Designing a minibinder against a PqqD family protein

The starting design was a 94-residue minibinder set against a PqqD family protein from Bacteroidaceae.

Target sequence: MKIKENLLERKIGERYFLNSSDNGSCVYIMNETTHKIYSLIKDGKDIPEIIDQLFDEFDVDKIELEADVNACIKDMINAGVIIQ

Starting binder: SNLSFEKFEMPKRDIAIIVEFFAALDELEASGNGKASDYEKLLKRFKKKIEEDASPELLKKVKKVLKENEKNDNPEEVLDAILQAVLKAMDKNQ

Backbone model:
């Protein structure tokens, strides 16, 4: 999986604005942690690698983290931000 | 969950203004030579686009920020205040 080309992203305070040129009627806002997932995918990491890096950072159950990461990635795929 | 990915719908004319503005800011920052005069020029261009093309809802929000910052001589601070208000408006409008 990879990030769609020609996305506009910009940090505003603690959040990230994201827009695609071919979806001119909506925008996406992600927090810093979701932007880490976005960045790792952009760097070519797979889901197991993303979960391992976030697990080292968060004090949460790994199964709960896996579910949250997979749900977030599914949302990004449905939005057309992630291309498979 | 610590993960947030939220969708916001807004008028295409408002998105076009915001995207043009963010692209201009990214270009200016990438140059590494952004001066106060460059940010002032960008702020003037953004004000004009908002007044000419924005929806009544976005125009009202931006005008409020401009009034709150009318004595702020730092164009970069004024631009940041506008961006923060636009982001907060997205939260309230959805």
């Amino acid at each position: 999986m990879k990030i769609k080309e020609n996305l506009l992203e910009r940090k505003i305070g603690e959040r990230y604005f994201l827009n695609s040129s071919d979806n001119g009627s909506c925008v996406y806002i992600m927090n810093e942690t979701t932007h880490k997932i976005y960045s790792l995918i952009k760097d070519g990491k797979d889901i197991p690698e993303i979960i391992d890096q976030l697990f080292d950072e968060f004090d949460v159950d790994k199964i709960e983290l896996e579910a949250d990461v997979n749900a977030c990635i599914k949302d990004m795929i449905n939005a057309g931000v992630i291309i498979q | 969950s610590n993960l947030s990915f939220e969708k916001f719908e807004m008028p295409k004319r408002d998105i076009a203004i915001i995207v043009e503005f963010f692209a201009a800011l990214d270009e200016l920052e990438a140059s590494g030579n952004g001066k106060a005069s460059d940010y002032e020029k960008l702020l003037k261009r953004f004000k004009k686009k908002i007044e000419e093309d924005a929806s009544p809802e976005l125009l009202k929000k931006v005008k409020k920020v401009l009034k709150e910052n009318e004595k702020n001589d730092n164009p970069e601070e004024v631009l940041d205040a506008i961006l923060q208000a636009v982001l907060k408006a997205m939260d309230k409008n959805q």

The binder's Leu3 and Phe5 rested against the target's helices, while its first strand paired with the target strand carrying Val27 and Ile29. Its first and fourth helices covered the target's sheet, forming salt bridges to Arg10 and Arg15. All structures and outcomes here were computed, not measured.

In the first round, Leu25Val + Leu87Ala pushed predicted binding downward. Leu25, in the first helix, had packed against target Arg10, which valine scarcely reached. In the fourth helix, Ala87 kept target Ile12 and gained Phe17 but lost Arg15 and Ile29. Either shortened side chain could have been responsible.

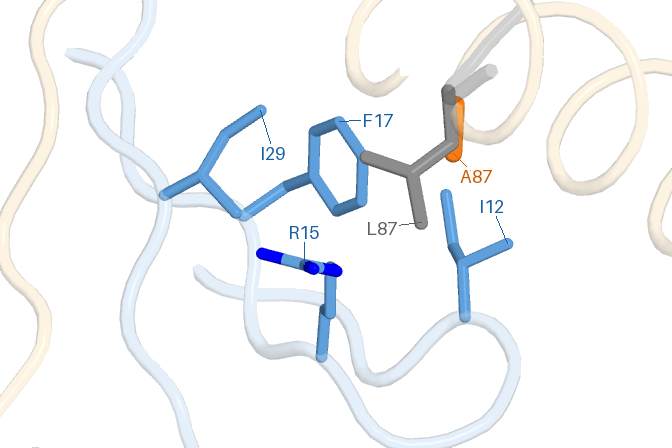
Leu87Ala beside target Ile12, Arg15, Phe17 and Ile29, with the old side chain gray, the new one orange and target residues blue. Here and below, any dashes link polar atoms that lie close in one sampled model; the text goes by what most predictions agree on, which may be fewer bonds.

Leu3Asp was predicted to make the binder a looser partner. From its N-terminal loop, leucine had nestled among target Thr33, Ile37, Asp68, Val69 and Cys72. Aspartate held no lasting contact, probably because a carboxylate suits neither a largely nonpolar pocket nor the neighboring Asp68.

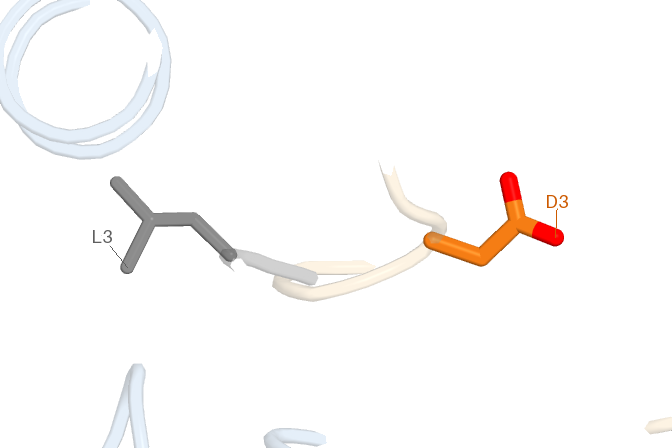
Leu3Asp, with the old binder laid onto the new pose and no target residue near enough to draw.

The Asn2Tyr + Ser4Thr form was modelled to perform on a par with the starting design. Both loop positions kept backbone hydrogen bonds to target Asn31. Tyrosine also packed against target Phe58 and hydrogen-bonded to Asp68, but these additions brought no net benefit, and the pair was not kept.

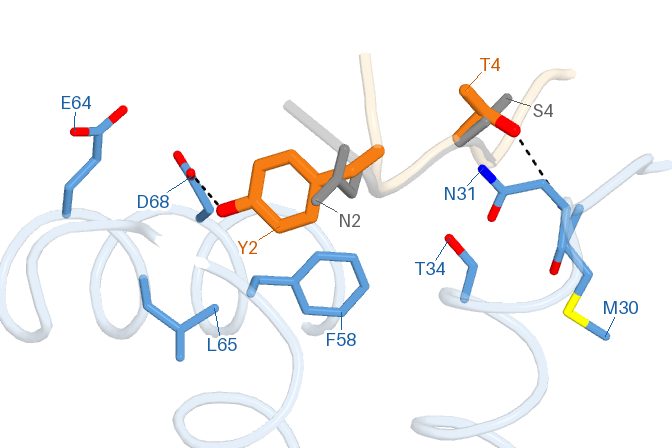
Asn2Tyr + Ser4Thr near target Asn31, Thr34, Phe58 and Asp68.

Asp91Glu left predicted binding no different and was set aside. Both acids formed a salt bridge from the fourth helix to target Arg15, so the extra methylene apparently added nothing.

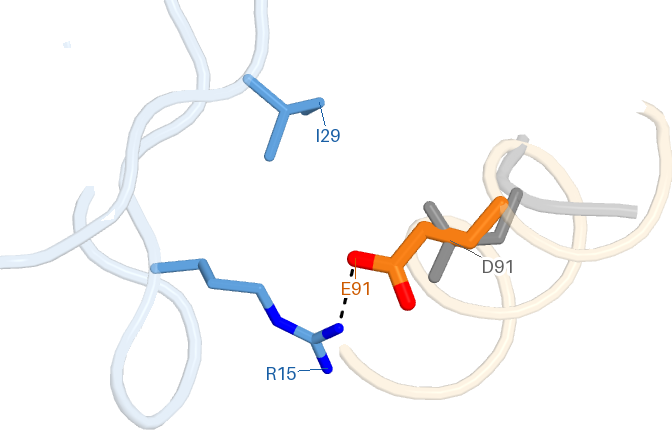
Asp91Glu with target Arg15 and Ile29.

With Leu83Arg, computed binding again stayed put. This fourth-helix leucine had only grazed target Ile12, and arginine found no stable partner. There was probably little to lose here, and the starting design remained the best so far.

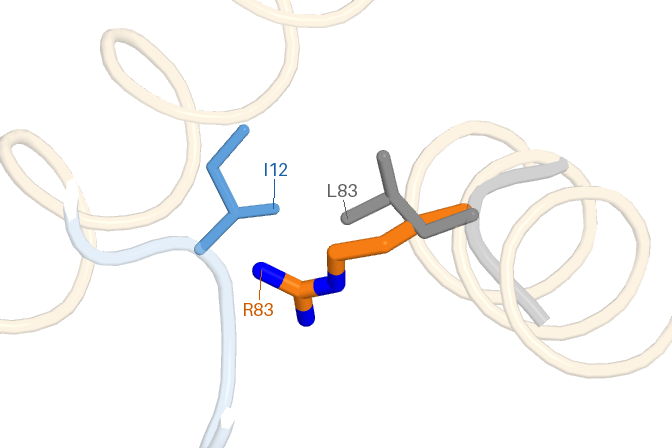
Leu83Arg near target Ile12, with the old binder laid onto the new pose.

Lys7Thr + Phe8Ile outperformed the starting design in the prediction and was carried forward. Threonine kept lysine's packing against target Cys26 and Tyr28. Isoleucine retained the backbone pairing with target Val27 and packed against that residue as well as Ile29. Both new residues are β-branched and may have steadied the binder's strand, although their contributions were not separated.

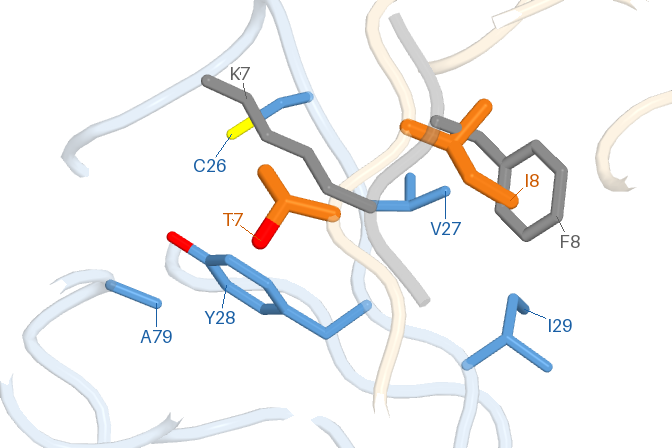
Lys7Thr + Phe8Ile beside target Cys26, Val27, Tyr28 and Ile29.

Phe22Gly drove predicted binding down. The ring had reached from the first helix across target Leu8, Arg10, Ile12 and Phe17, whereas glycine only brushed Ile12. Removing the side chain presumably left this patch uncovered, and glycine also tends to destabilize helices.

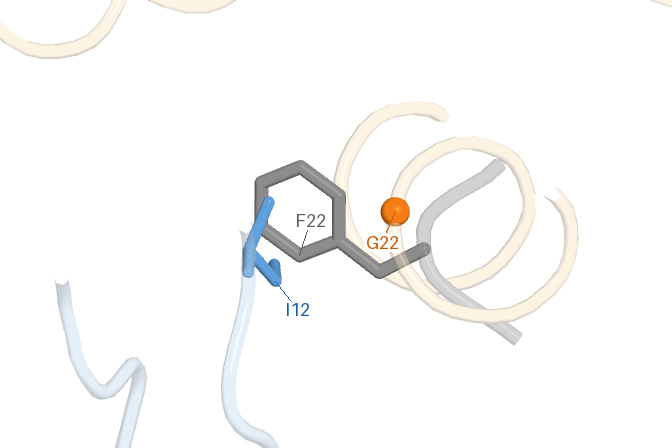
Phe22Gly near target Ile12, with the old binder laid onto the new pose.

Engineering in Leu3Tyr + Phe5Ile gave a far looser predicted partner. Tyrosine lay outside leucine's pocket, against target Ala71, Cys72 and Asp75, and hydrogen-bonded to the last. Phe5 had touched target Tyr28, Met30, Asp75, Met76, Ala79 and Val81, but isoleucine kept only the methionines. Both anchors were disturbed, so neither mutation could be blamed alone.

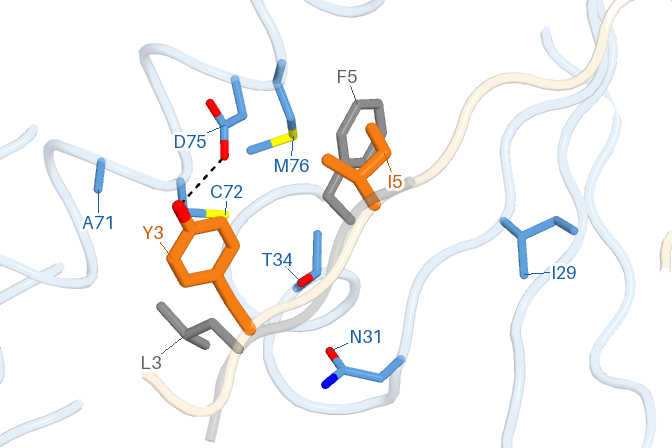
Leu3Tyr + Phe5Ile near target Ala71, Cys72, Asp75 and Met76.

The Gln84Val form was computed to perform worse than the best design so far. Glutamine, in the fourth helix, had lightly touched target Ile12, Gly13 and Arg15, and valine skimmed only Ile12. Such faint contacts hardly explained the drop, though valine's low helix propensity may have contributed.

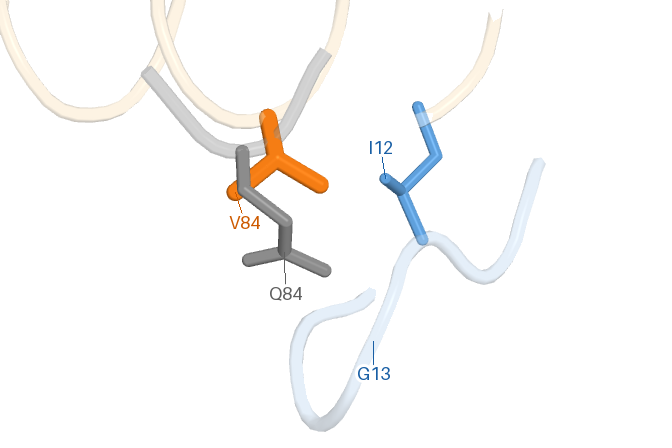
Gln84Val with target Ile12 and Gly13.

Phe5Tyr + Glu6Lys made predicted binding far weaker. Phe5 had packed between the target's sheet and helices, and Glu6 had paired its backbone with target Ile29. The mutant could not be placed reliably, so its contacts were unknown. A buried hydroxyl or a positive charge near target Arg15 might have been at fault.

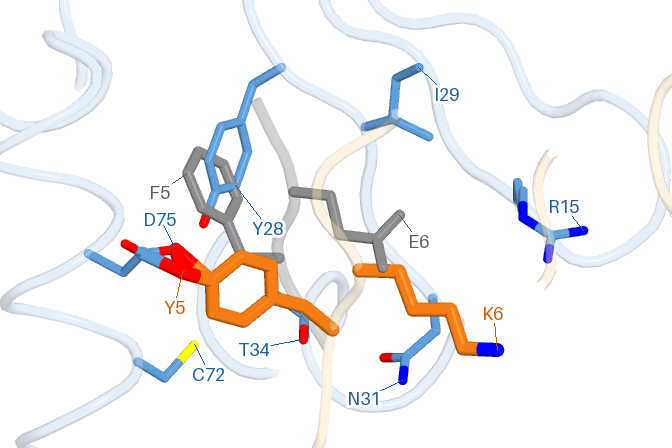
Phe5Tyr + Glu6Lys near target Arg15, Tyr28, Ile29 and Asp75.

With Asn2Asp + Ile15Glu, modelled binding fell sharply. Asp2 preserved the backbone hydrogen bond to target Asn31. In the first helix, Ile15 had covered target Ser25, Cys26 and Val27, whereas glutamate shifted toward Gly24 and hydrogen-bonded to the Ser25 backbone. The binder's Met10 also lost its pairing with that serine. Replacing nonpolar packing with a charge seemed the likelier cause, though it was not tested alone.

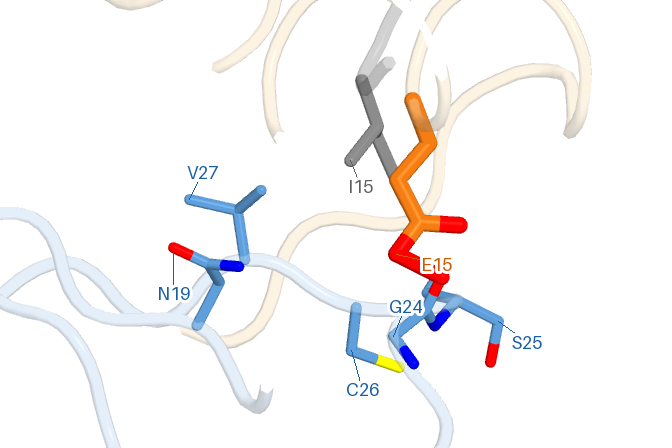
Ile15Glu beside target Gly24, Ser25, Cys26 and Val27.

Asp26Asn was predicted to outperform the best design so far, and was kept. Aspartate had formed a salt bridge from the first helix to target Arg10. Asparagine hydrogen-bonded both to that arginine and to the backbone of target Glu9. Unlike a carboxylate, an amide can donate as well as accept hydrogen bonds, which probably suited this strand edge.

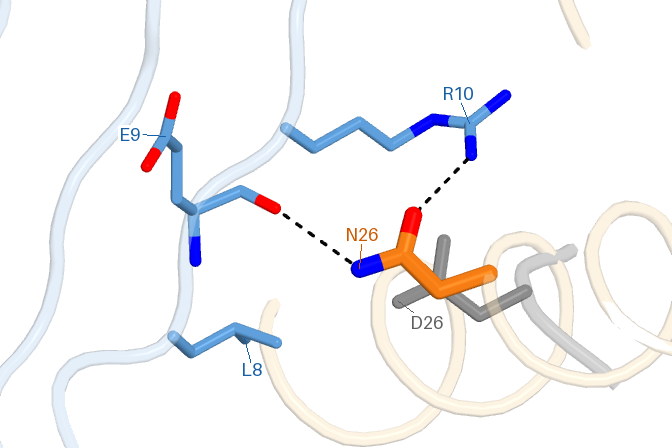
Asp26Asn with target Leu8, Glu9 and Arg10.

Glu6Asp moved predicted binding neither way and was not adopted. The strand's pairing with target Ile29 survived, as might be expected for a contact made through the backbone.

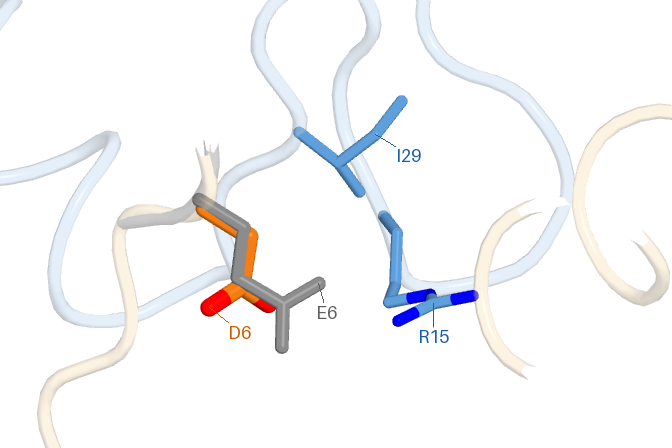
Glu6Asp with target Arg15 and Ile29.

Introducing Glu9Lys + Leu25Tyr was predicted to loosen the partnership greatly. The binder's Glu9 had just skirted target Ser25 and Cys26, and lysine packed against Cys26. Tyrosine lost leucine's hold on target Arg10, while the binder's Ile8, Ile18 and Val19 also shed contacts. The bulky ring may have disturbed the first helix's fit, but the charge reversal could equally have mattered.

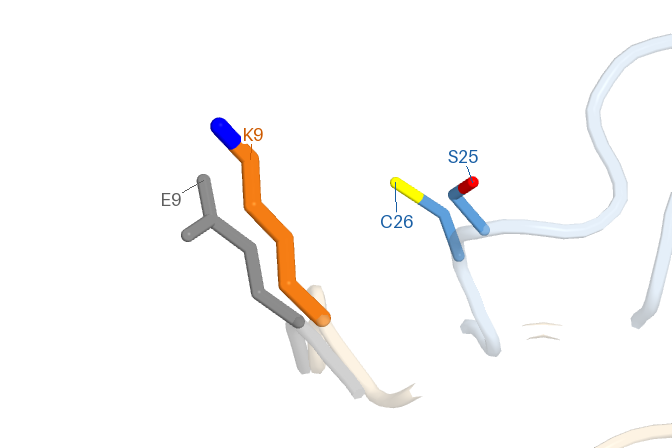
Glu9Lys beside target Ser25 and Cys26.

The Leu3Phe + Phe22Ile form performed better in the prediction and became the best design so far. Phe3 kept leucine's contacts and reached further, to target Leu54 and Leu65. Ile22 still packed against target Arg10 and Phe17, trading Ile12 for Leu8. Fuller occupation of the pocket by a nonpolar ring was a plausible reason, though neither mutation was isolated.

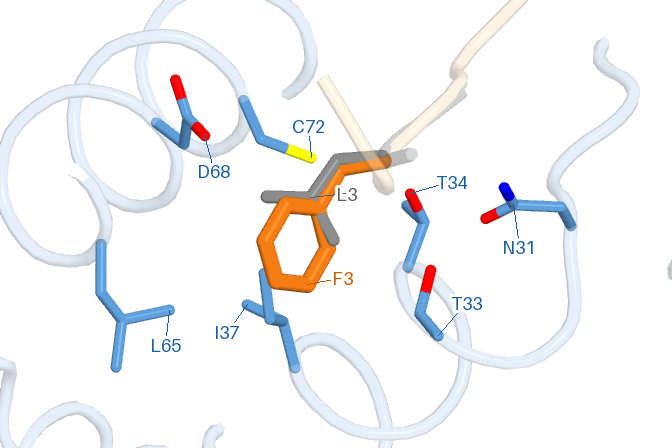
Leu3Phe among target Thr33, Ile37, Leu65, Asp68 and Cys72.

Asp91Val made predicted binding stronger and was retained. By this round Asp91 had no persistent target contact, and it was the binder's Glu6 that bridged to target Arg15. Valine packed against target Ile29, although the Glu6 bridge disappeared. Nonpolar packing apparently offered more here than an acid, consistent with glutamate's earlier lack of effect.

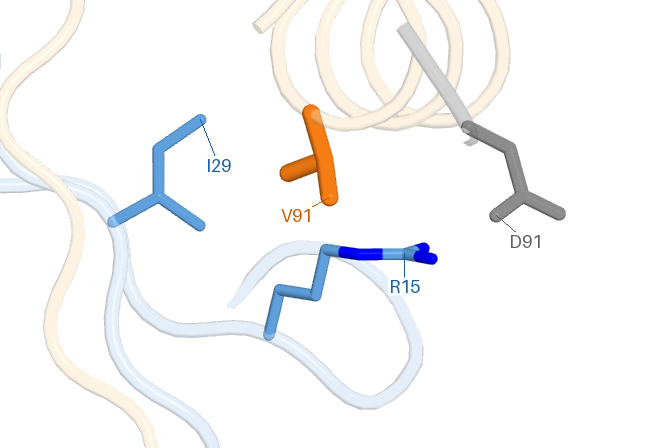
Asp91Val with target Arg15 and Ile29, the old binder laid onto the new pose.

The best design overall carried Leu3Phe + Lys7Thr + Phe8Ile + Phe22Ile + Asp26Asn + Asp91Val. It was predicted to bind far better than the start, with a confidently modelled interface.

Final binder: SNFSFETIEMPKRDIAIIVEFIAALNELEASGNGKASDYEKLLKRFKKKIEEDASPELLKKVKKVLKENEKNDNPEEVLDAILQAVLKAMVKNQ

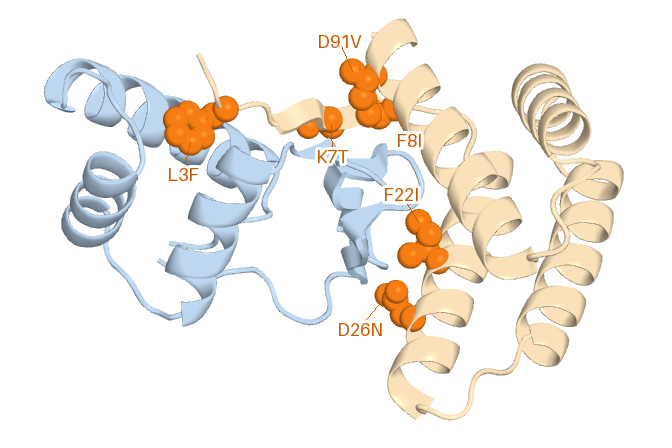
The whole final complex, with the target pale blue, the binder pale orange and side chains that differ from the start as orange spheres.

The predictions favored nonpolar anchors on either side of a paired strand. Binder position 3 suited phenylalanine in the pocket lined by target Ile37, Leu54, Leu65 and Cys72, and position 5 was best left as phenylalanine against target Tyr28, Met30 and Met76. Positions 4, 6 and 8 supplied backbone hydrogen bonds, and the β-branched pair at 7 and 8 was preferred. Over the target's sheet, the favored designs placed hydrophobic side chains at binder positions 15, 22, 25, 87 and 91, and an amide at 26 facing target Glu9 and Arg10.

The predictions disfavored aspartate at 3, glycine at 22 and valine at 84. On the less direct evidence of paired mutations, they also argued against tyrosine at 3, a charge at 15, and replacing Phe5, Leu25 or Leu87. The acids at 26 and 91 proved dispensable, giving way with predicted benefit to an uncharged hydrogen bonder and a nonpolar contact.